User: The target is MutT from Bacillota, annotated as a DNA mismatch repair protein, and the sequence may be a single domain of it. Its site spans helices, strands and loops, with many acidic side chains, some basic ones and a few hydrophobic ones. The binder is a nanobody.

Target sequence: MIINNKFIVNVEAAIYHKDKWLIIKRSELEEHAPGTYSLIGGKVEVIDKYENILEENLKREILEEVGIEVYNDIKYVQSRYFKIKDGTQVIDVIFLCKYKKGEPQPIDKGEVSSVHWMKLCDILENNKSPFYLKESLIEANKVKEGLRT

Starting nanobody: QVQLQESGGGLVQAGGSLRLSCAASGRTISDYHMGWFRQAPGKEREFVAAIGSSGSSTKYVDSVKGRFTISRDNSKNTVYLEMNSLKPEDTAVYYCGALDKFFKFRVRREAYGYWGQGTQVTVSS

Here is the predicted structure of the unmutated complex.
Amino acid sequence: MIINNKFIVNVEAAIYHKDKWLIIKRSELEEHAPGTYSLIGGKVEVIDKYENILEENLKREILEEVGIEVYNDIKYVQSRYFKIKDGTQVIDVIFLCKYKKGEPQPIDKGEVSSVHWMKLCDILENNKSPFYLKESLIEANKVKEGLRT
Amino acid sequence: QVQLQESGGGLVQAGGSLRLSCAASGRTISDYHMGWFRQAPGKEREFVAAIGSSGSSTKYVDSVKGRFTISRDNSKNTVYLEMNSLKPEDTAVYYCGALDKFFKFRVRREAYGYWGQGTQVTVSS
Repeated sequence: MIINNKFIVNVEAAIYHKDKWLIIKRSELEEHAPGTYSLIGGKVEVIDKYENILEENLKREILEEVGIEVYNDIKYVQSRYFKIKDGTQVIDVIFLCKYKKGEPQPIDKGEVSSVHWMKLCDILENNKSPFYLKESLIEANKVKEGLRT
Repeated sequence: QVQLQESGGGLVQAGGSLRLSCAASGRTISDYHMGWFRQAPGKEREFVAAIGSSGSSTKYVDSVKGRFTISRDNSKNTVYLEMNSLKPEDTAVYYCGALDKFFKFRVRREAYGYWGQGTQVTVSS
């Protein structure tokens, strides 16, 4: 058996403003996880830089999806491994981001149907929140509160 | 992995029409967002048109809106670009690209992971 060590990298942003987290609702037109709550994120793409490429890709995704900026102090929360249907291996990296400015809104309604600032407790109680979203925000909140590095 | 082959390019007079085809093999196109891009000499490959994996969403660069139509036929595992009212500025090598539907539907060339070899379109004045 040939071992495939190639990975696609995906990045996601747990964006906070005070005690609330920015949550998108995926469009019903999306093939993957339609109509569920999600973090902002996307696939890492080649860029003309060699430093901080995950954070740079993440800032691009944030601007493109909801039209806002975050502070540059972007902190690692966790990573996950999974395979998609065709066997492609994915490393998904979640970052903590602090809201800086802009009015969050869906830029492409074919991807994102709505954008919400939600308290953690409301996200955790909502049936539109997949298990992995709840786990990521619990961990992101620990990093925000200084309970882990 | 998916392999892509473009066809249907050629030489055409301004105002004319062409239909490009992108035949896929190895995987079904139902698993991919599909796009057409073009590259003129000395320029970067630029977005032309894209269609979501379900076929319900299409996007076009402003300069081709109303003239070009992207479509997909999953039964033939093929994506098309109908090009009407062609102009000399449409002259370029046209490439078909595929992006796994797991990822968000994007129009940037950097998001697409699989490419064909390209087909030349030349529009004479």

How should I read the comparisons?

Reply: All structures and outcomes here are computed predictions, and none is a laboratory measurement. Each design is made from the running best and compared with it. Numbering is sequential along each chain, with no antibody scheme.

User: What does F105R/A111G do in CDR3?

Reply: F105R/A111G is computed to be strongly unfavorable. In the starting nanobody, F105 only grazes target E111, while the backbone of A111 hydrogen-bonds to target K43. The variant cannot be placed reliably on the target. The added charge or glycine's flexibility might unsettle the loop, but their effects cannot be separated.

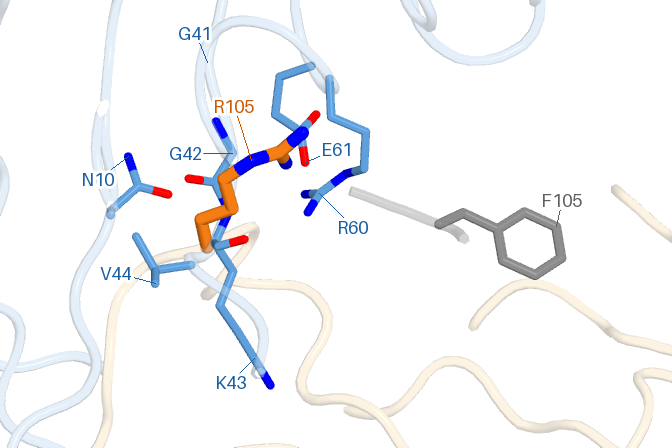
F105R, laid onto the earlier design's pose near target K43, R60 and E61, with the old side chain gray, the new one orange and target residues blue. Throughout, dashed lines are the polar contacts of just the one model drawn; only those that persist from model to model count as bonds in the text.

User: What about R106E/R108F, also in CDR3?

Reply: Predicted affinity falls steeply with R106E/R108F. Binder R106 forms salt bridges with target E61, E65 and E111, and binder R108 with target E45, E61 and E64. One swap reverses a charge and the other removes one, which probably spoils the match to this acidic surface. No dependable binding geometry emerges.

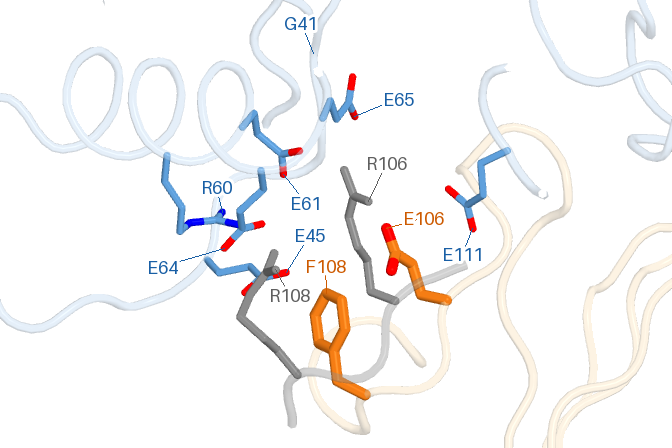
R106E/R108F among target E45, E61, E64, E65 and E111.

User: And F102L in the same loop?

Reply: F102L is expected to be a much weaker binder. The ring of binder F102 nestles against target H32, F82 and I84, whereas the leucine variant has no trustworthy placement. Leucine is hydrophobic too, so this partly aromatic patch seems to need the size or flat face of a ring.

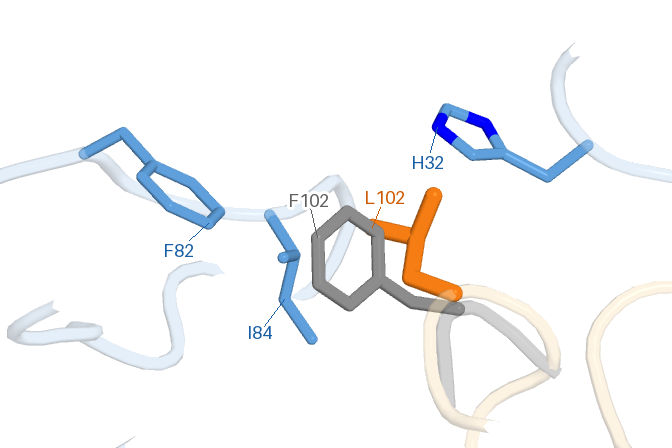
F102L beside target H32, F82 and I84.

User: How does K104F in CDR3 fare?

Reply: Predicted affinity rises with K104F, and it becomes the running best. Binder K104 makes a salt bridge with target E65 and a hydrogen bond to the backbone of G41, but lies near the target's positive R26. Phenylalanine gives up those polar bonds and rests against target R26, E30, E65, E111 and V112. Relief of repulsion and broader packing plausibly outweigh the loss, since even charged side chains offer a ring some nonpolar carbon surface.

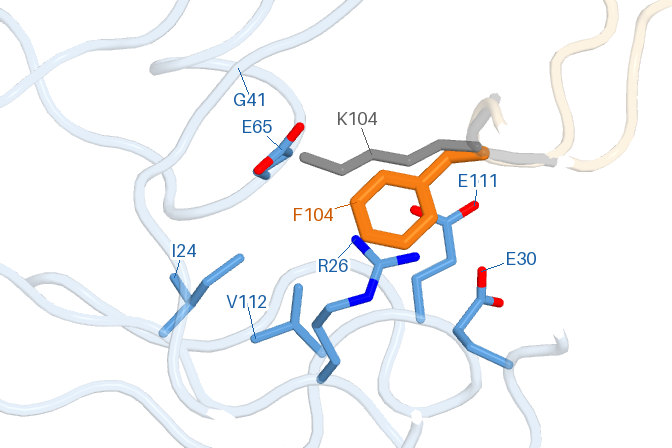
K104F surrounded by target R26, E30, G41, E65, E111 and V112.

User: What happens with A111D, further along CDR3?

Reply: A111D is computed to be highly unfavorable. Binder A111 reaches target K43 through its backbone, and although aspartate could in principle pair with that lysine, the variant finds no reliable pose. Crowding or repulsion from nearby target E45 may be responsible.

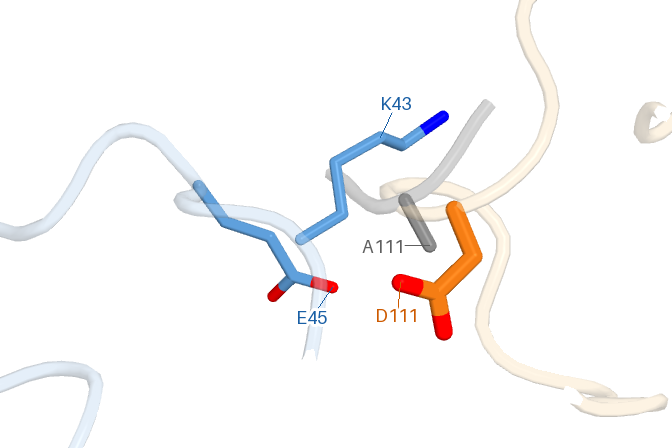
A111D near target K43 and E45.

User: How about R108I in CDR3?

Reply: With R108I, predicted affinity falls sharply. In the running best, binder R108 pairs with target E45 and E64 while lying against the like-charged R60. Isoleucine would remove that repulsion but cannot form salt bridges, and the complex becomes uncertain. The attraction to the glutamates appears to matter more.

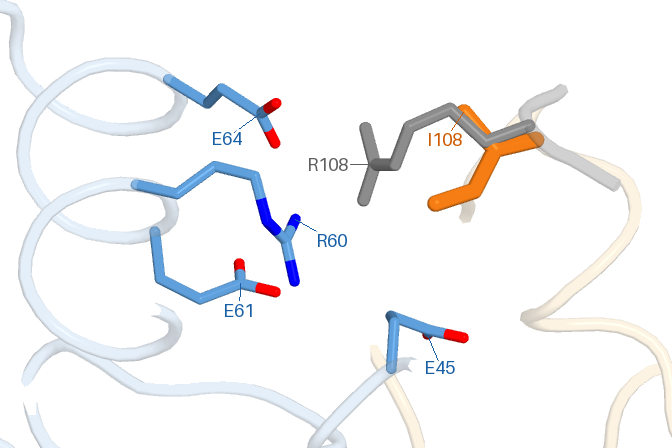
R108I facing target E45, R60, E61 and E64.

User: What comes of S57R/E110G, in CDR2 and CDR3?

Reply: S57R/E110G is expected to be a stronger binder, and both swaps join K104F in the running best. Binder S57 has no lasting contact, while the longer arginine forms salt bridges with target E30 and D108, touches target G110 and hydrogen-bonds to its backbone. Binder E110 sits against target E45, acid against acid, and glycine leaves only a faint contact there. New attraction and reduced repulsion could both help, but neither swap is seen alone.

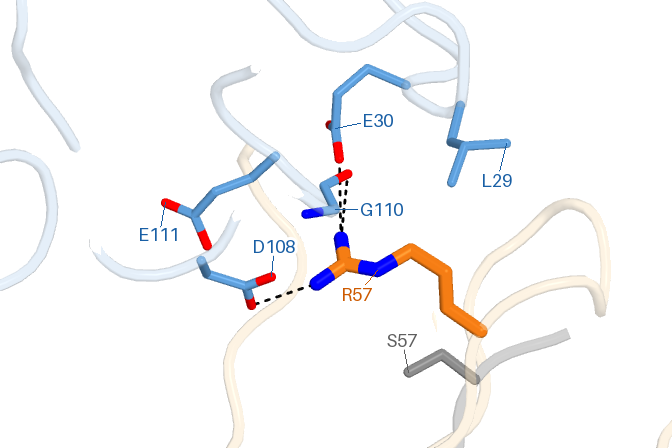
S57R next to target E30, D108, G110 and E111.

User: And F102E/R108I, both in CDR3?

Reply: F102E/R108I is computed to be very unfavorable. It replaces the binder's ring at target H32, F82 and I84 with a carboxylate, and removes the arginine that pairs with target E45, E61 and E64. No credible pose remains. R108I is already very costly alone, so the share due to F102E is unknown.

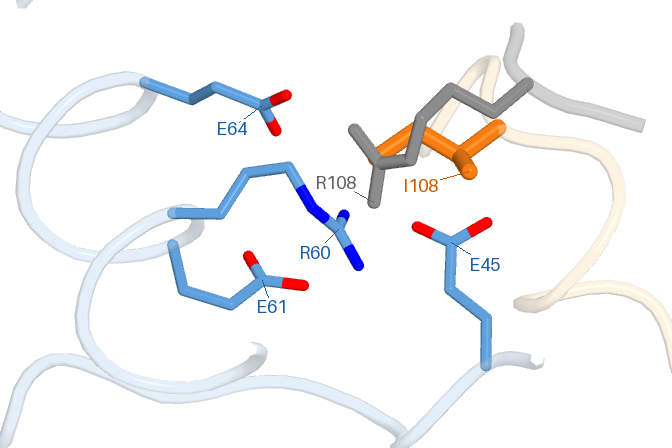
The R108I swap of this pair, with target E45, R60, E61 and E64.

User: What does D100H do, early in CDR3?

Reply: Predicted affinity is about unchanged with D100H, so the running best stays. Binder D100 touches target I84 and lies near the like-charged D86. Histidine contacts both without the negative charge, but binder Y114 loses its hydrogen bond to target D86. These effects may cancel.

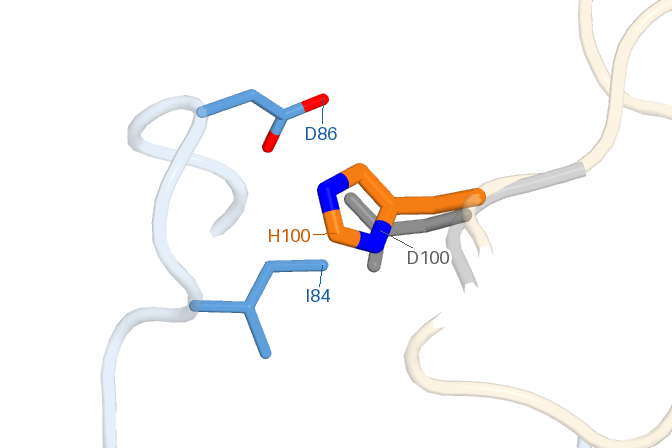
D100H alongside target I84 and D86.

User: What about its neighbor, K101N?

Reply: K101N is computed to be favorable and is carried forward. Binder K101 forms a salt bridge with target E31. Asparagine loses that pairing but stays against E31 and adds a hydrogen bond to target K85. A neutral polar group may suit a position between an acid and a base better than lysine does.

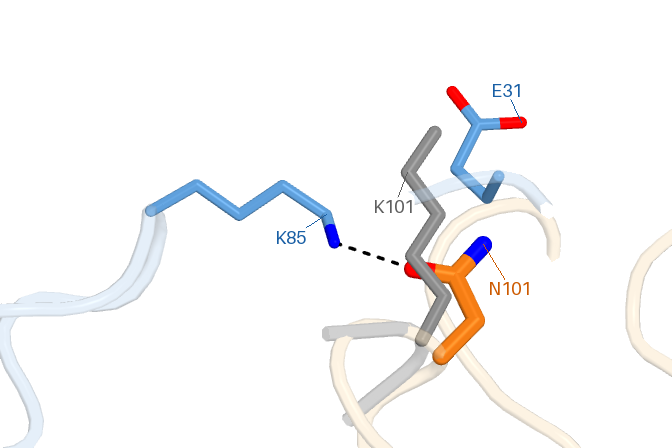
K101N with target E31 and K85.

User: How does F103I in CDR3 compare?

Reply: F103I is expected to be a far weaker binder. Binder F103 lies against target I8 and K43, and isoleucine keeps only K43. Elsewhere, binder D31 and N101 lose contacts with target K85, and binder R108 loses its packing against target E45. The shorter, branched side chain apparently cannot span this surface and may shift how the nanobody sits.

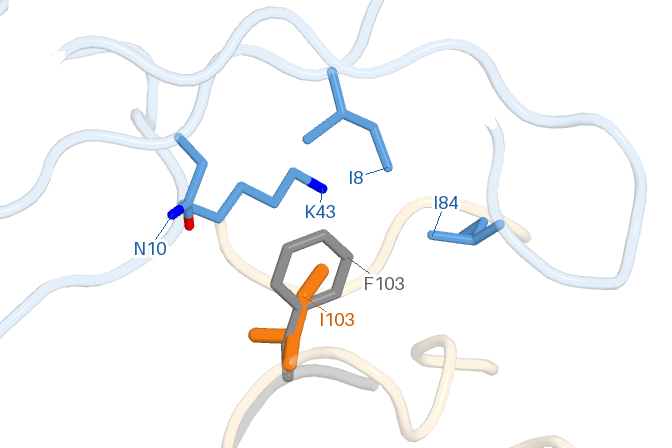
F103I near target I8, N10, K43 and I84.

User: What is the effect of D31S in CDR1?

Reply: D31S is computed to be roughly neutral and is not kept. Binder D31 leans on target K85, which serine only brushes. That contact seems to contribute little.

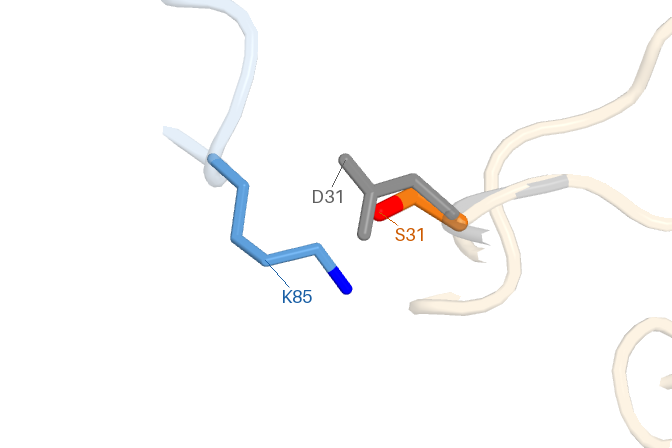
D31S beside target K85.

User: And D31Y/Y32Q in that loop?

Reply: Predicted affinity falls with D31Y/Y32Q. Binder Y31 keeps contact with target K85, but Q32 hardly reaches target D86, to which Y32 hydrogen-bonds. Binder R27 gains a salt bridge with D86, while binder N101 loses its bond to K85. Binder R57 trades its salt bridge with target D108 and its packing against G110 for contact with L29 and a hydrogen bond to the G110 backbone. Losing the Y32 bond is a plausible cause, though the paired swaps and these shifts leave it open.

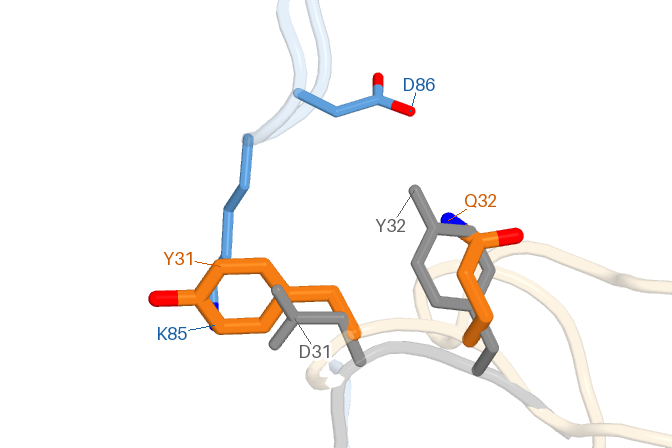
D31Y/Y32Q next to target K85 and D86.

User: What does N101A do in CDR3?

Reply: N101A is expected to bind about equally well, so asparagine stays. Alanine still touches target E31 but cannot hydrogen-bond to K85, and binder D31 now lies near the like-charged target E31. This suggests that the predicted benefit of K101N owes more to removing lysine than to the new hydrogen bond.

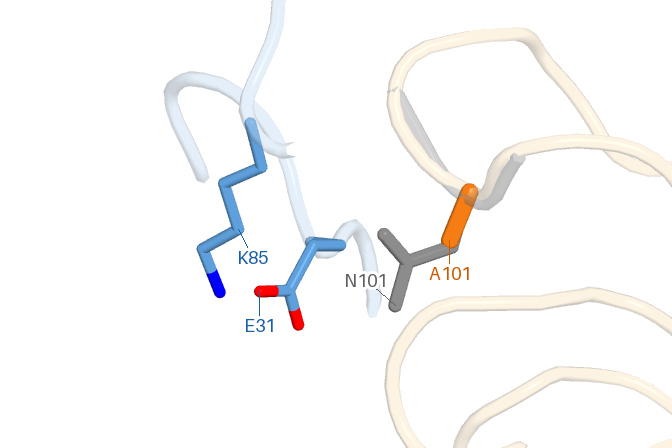
N101A with target E31 and K85.

User: How does Y112I, late in CDR3, turn out?

Reply: Y112I is computed to be strongly unfavorable. Binder Y112 makes only glancing contact with target K43, yet the variant has no reliable placement. The contacts do not explain this, although the tyrosine may support the shape of CDR3.

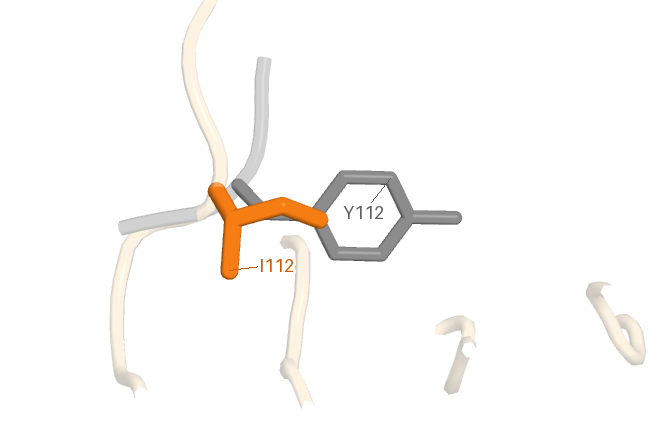
Y112I laid onto the earlier design's pose, with no target residue close enough to draw.

User: What about D100H/F105L in CDR3?

Reply: Predicted affinity rises with D100H/F105L, making it the running best. Binder D100, which in this background forms a salt bridge with target K85 but remains near the acidic D86, gives way to a histidine resting against I84 and D86. Binder L105, like the phenylalanine, only skims target E111. Binder K59 gains a salt bridge with E111, while binder N101 and Y114 lose their hydrogen bonds to target K85 and D86, respectively. D100H alone is neutral in an earlier background, so F105L or the combination may matter, but neither is isolated.

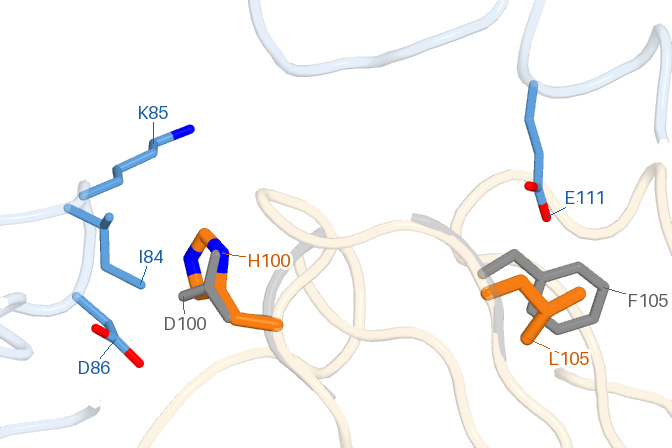
D100H/F105L with target I84, K85, D86 and E111.

User: And H100W?

Reply: H100W is expected to be a weaker binder, so histidine stays. Tryptophan retains the contacts with target I84 and D86 and adds a hydrogen bond to T88, but binder Y32 loses its bond to D86. The bulkier ring may disturb its neighbors at a cost that the new bond does not repay.

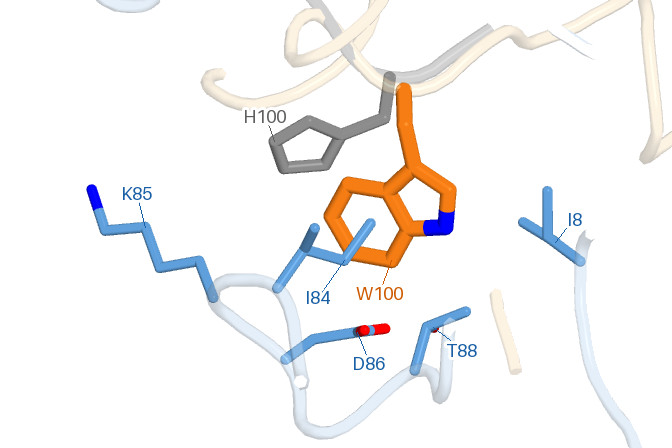
H100W among target I8, I84, K85, D86 and T88.

User: Which design is best overall?

Reply: It is S57R/D100H/K101N/K104F/F105L/E110G, which is expected to be a much stronger binder than the start and has a confidently predicted interface.

Final nanobody: QVQLQESGGGLVQAGGSLRLSCAASGRTISDYHMGWFRQAPGKEREFVAAIGSSGSRTKYVDSVKGRFTISRDNSKNTVYLEMNSLKPEDTAVYYCGALHNFFFLRVRRGAYGYWGQGTQVTVSS

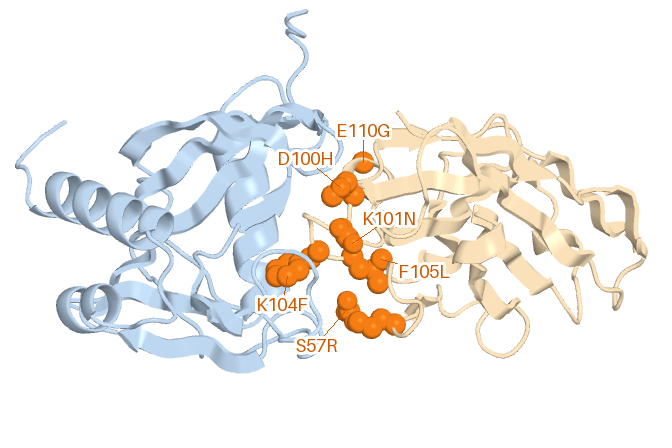
The whole final complex, with the target pale blue, the binder pale orange and side chains that differ from the start as orange spheres.

User: What does this target want from a binder?

Reply: The predictions favor a CDR3 that combines aromatic rings with well-placed arginines. Binder F102 covers target H32, F82 and I84, binder F103 spans target I8 and K43, and binder F104 fits among target R26, E30, E65, E111 and V112. Binder R106 and R108 meet the target's glutamates, though only R108 is changed on its own. From CDR2, R57 and K59 add positive charge at target D108 and E111.

Around that core, the predictions favor binder Y32 bonded to target D86, a small neutral residue at binder position 101, and the retention of binder A111 and Y112. The binder's H100, L105 and G110, like R57, show a benefit only within paired swaps, while its position 31 tolerates serine.

They disfavor aliphatic replacements for binder F102, F103 or Y112, loss of the arginine at 108, aspartate at 111 and tryptophan at 100. Positive charge also needs care, even on this acidic site: the lysines at binder 101 and 104 both make salt bridges, yet predicted affinity rises when asparagine and phenylalanine replace them, perhaps because the target's own basic residues lie close by.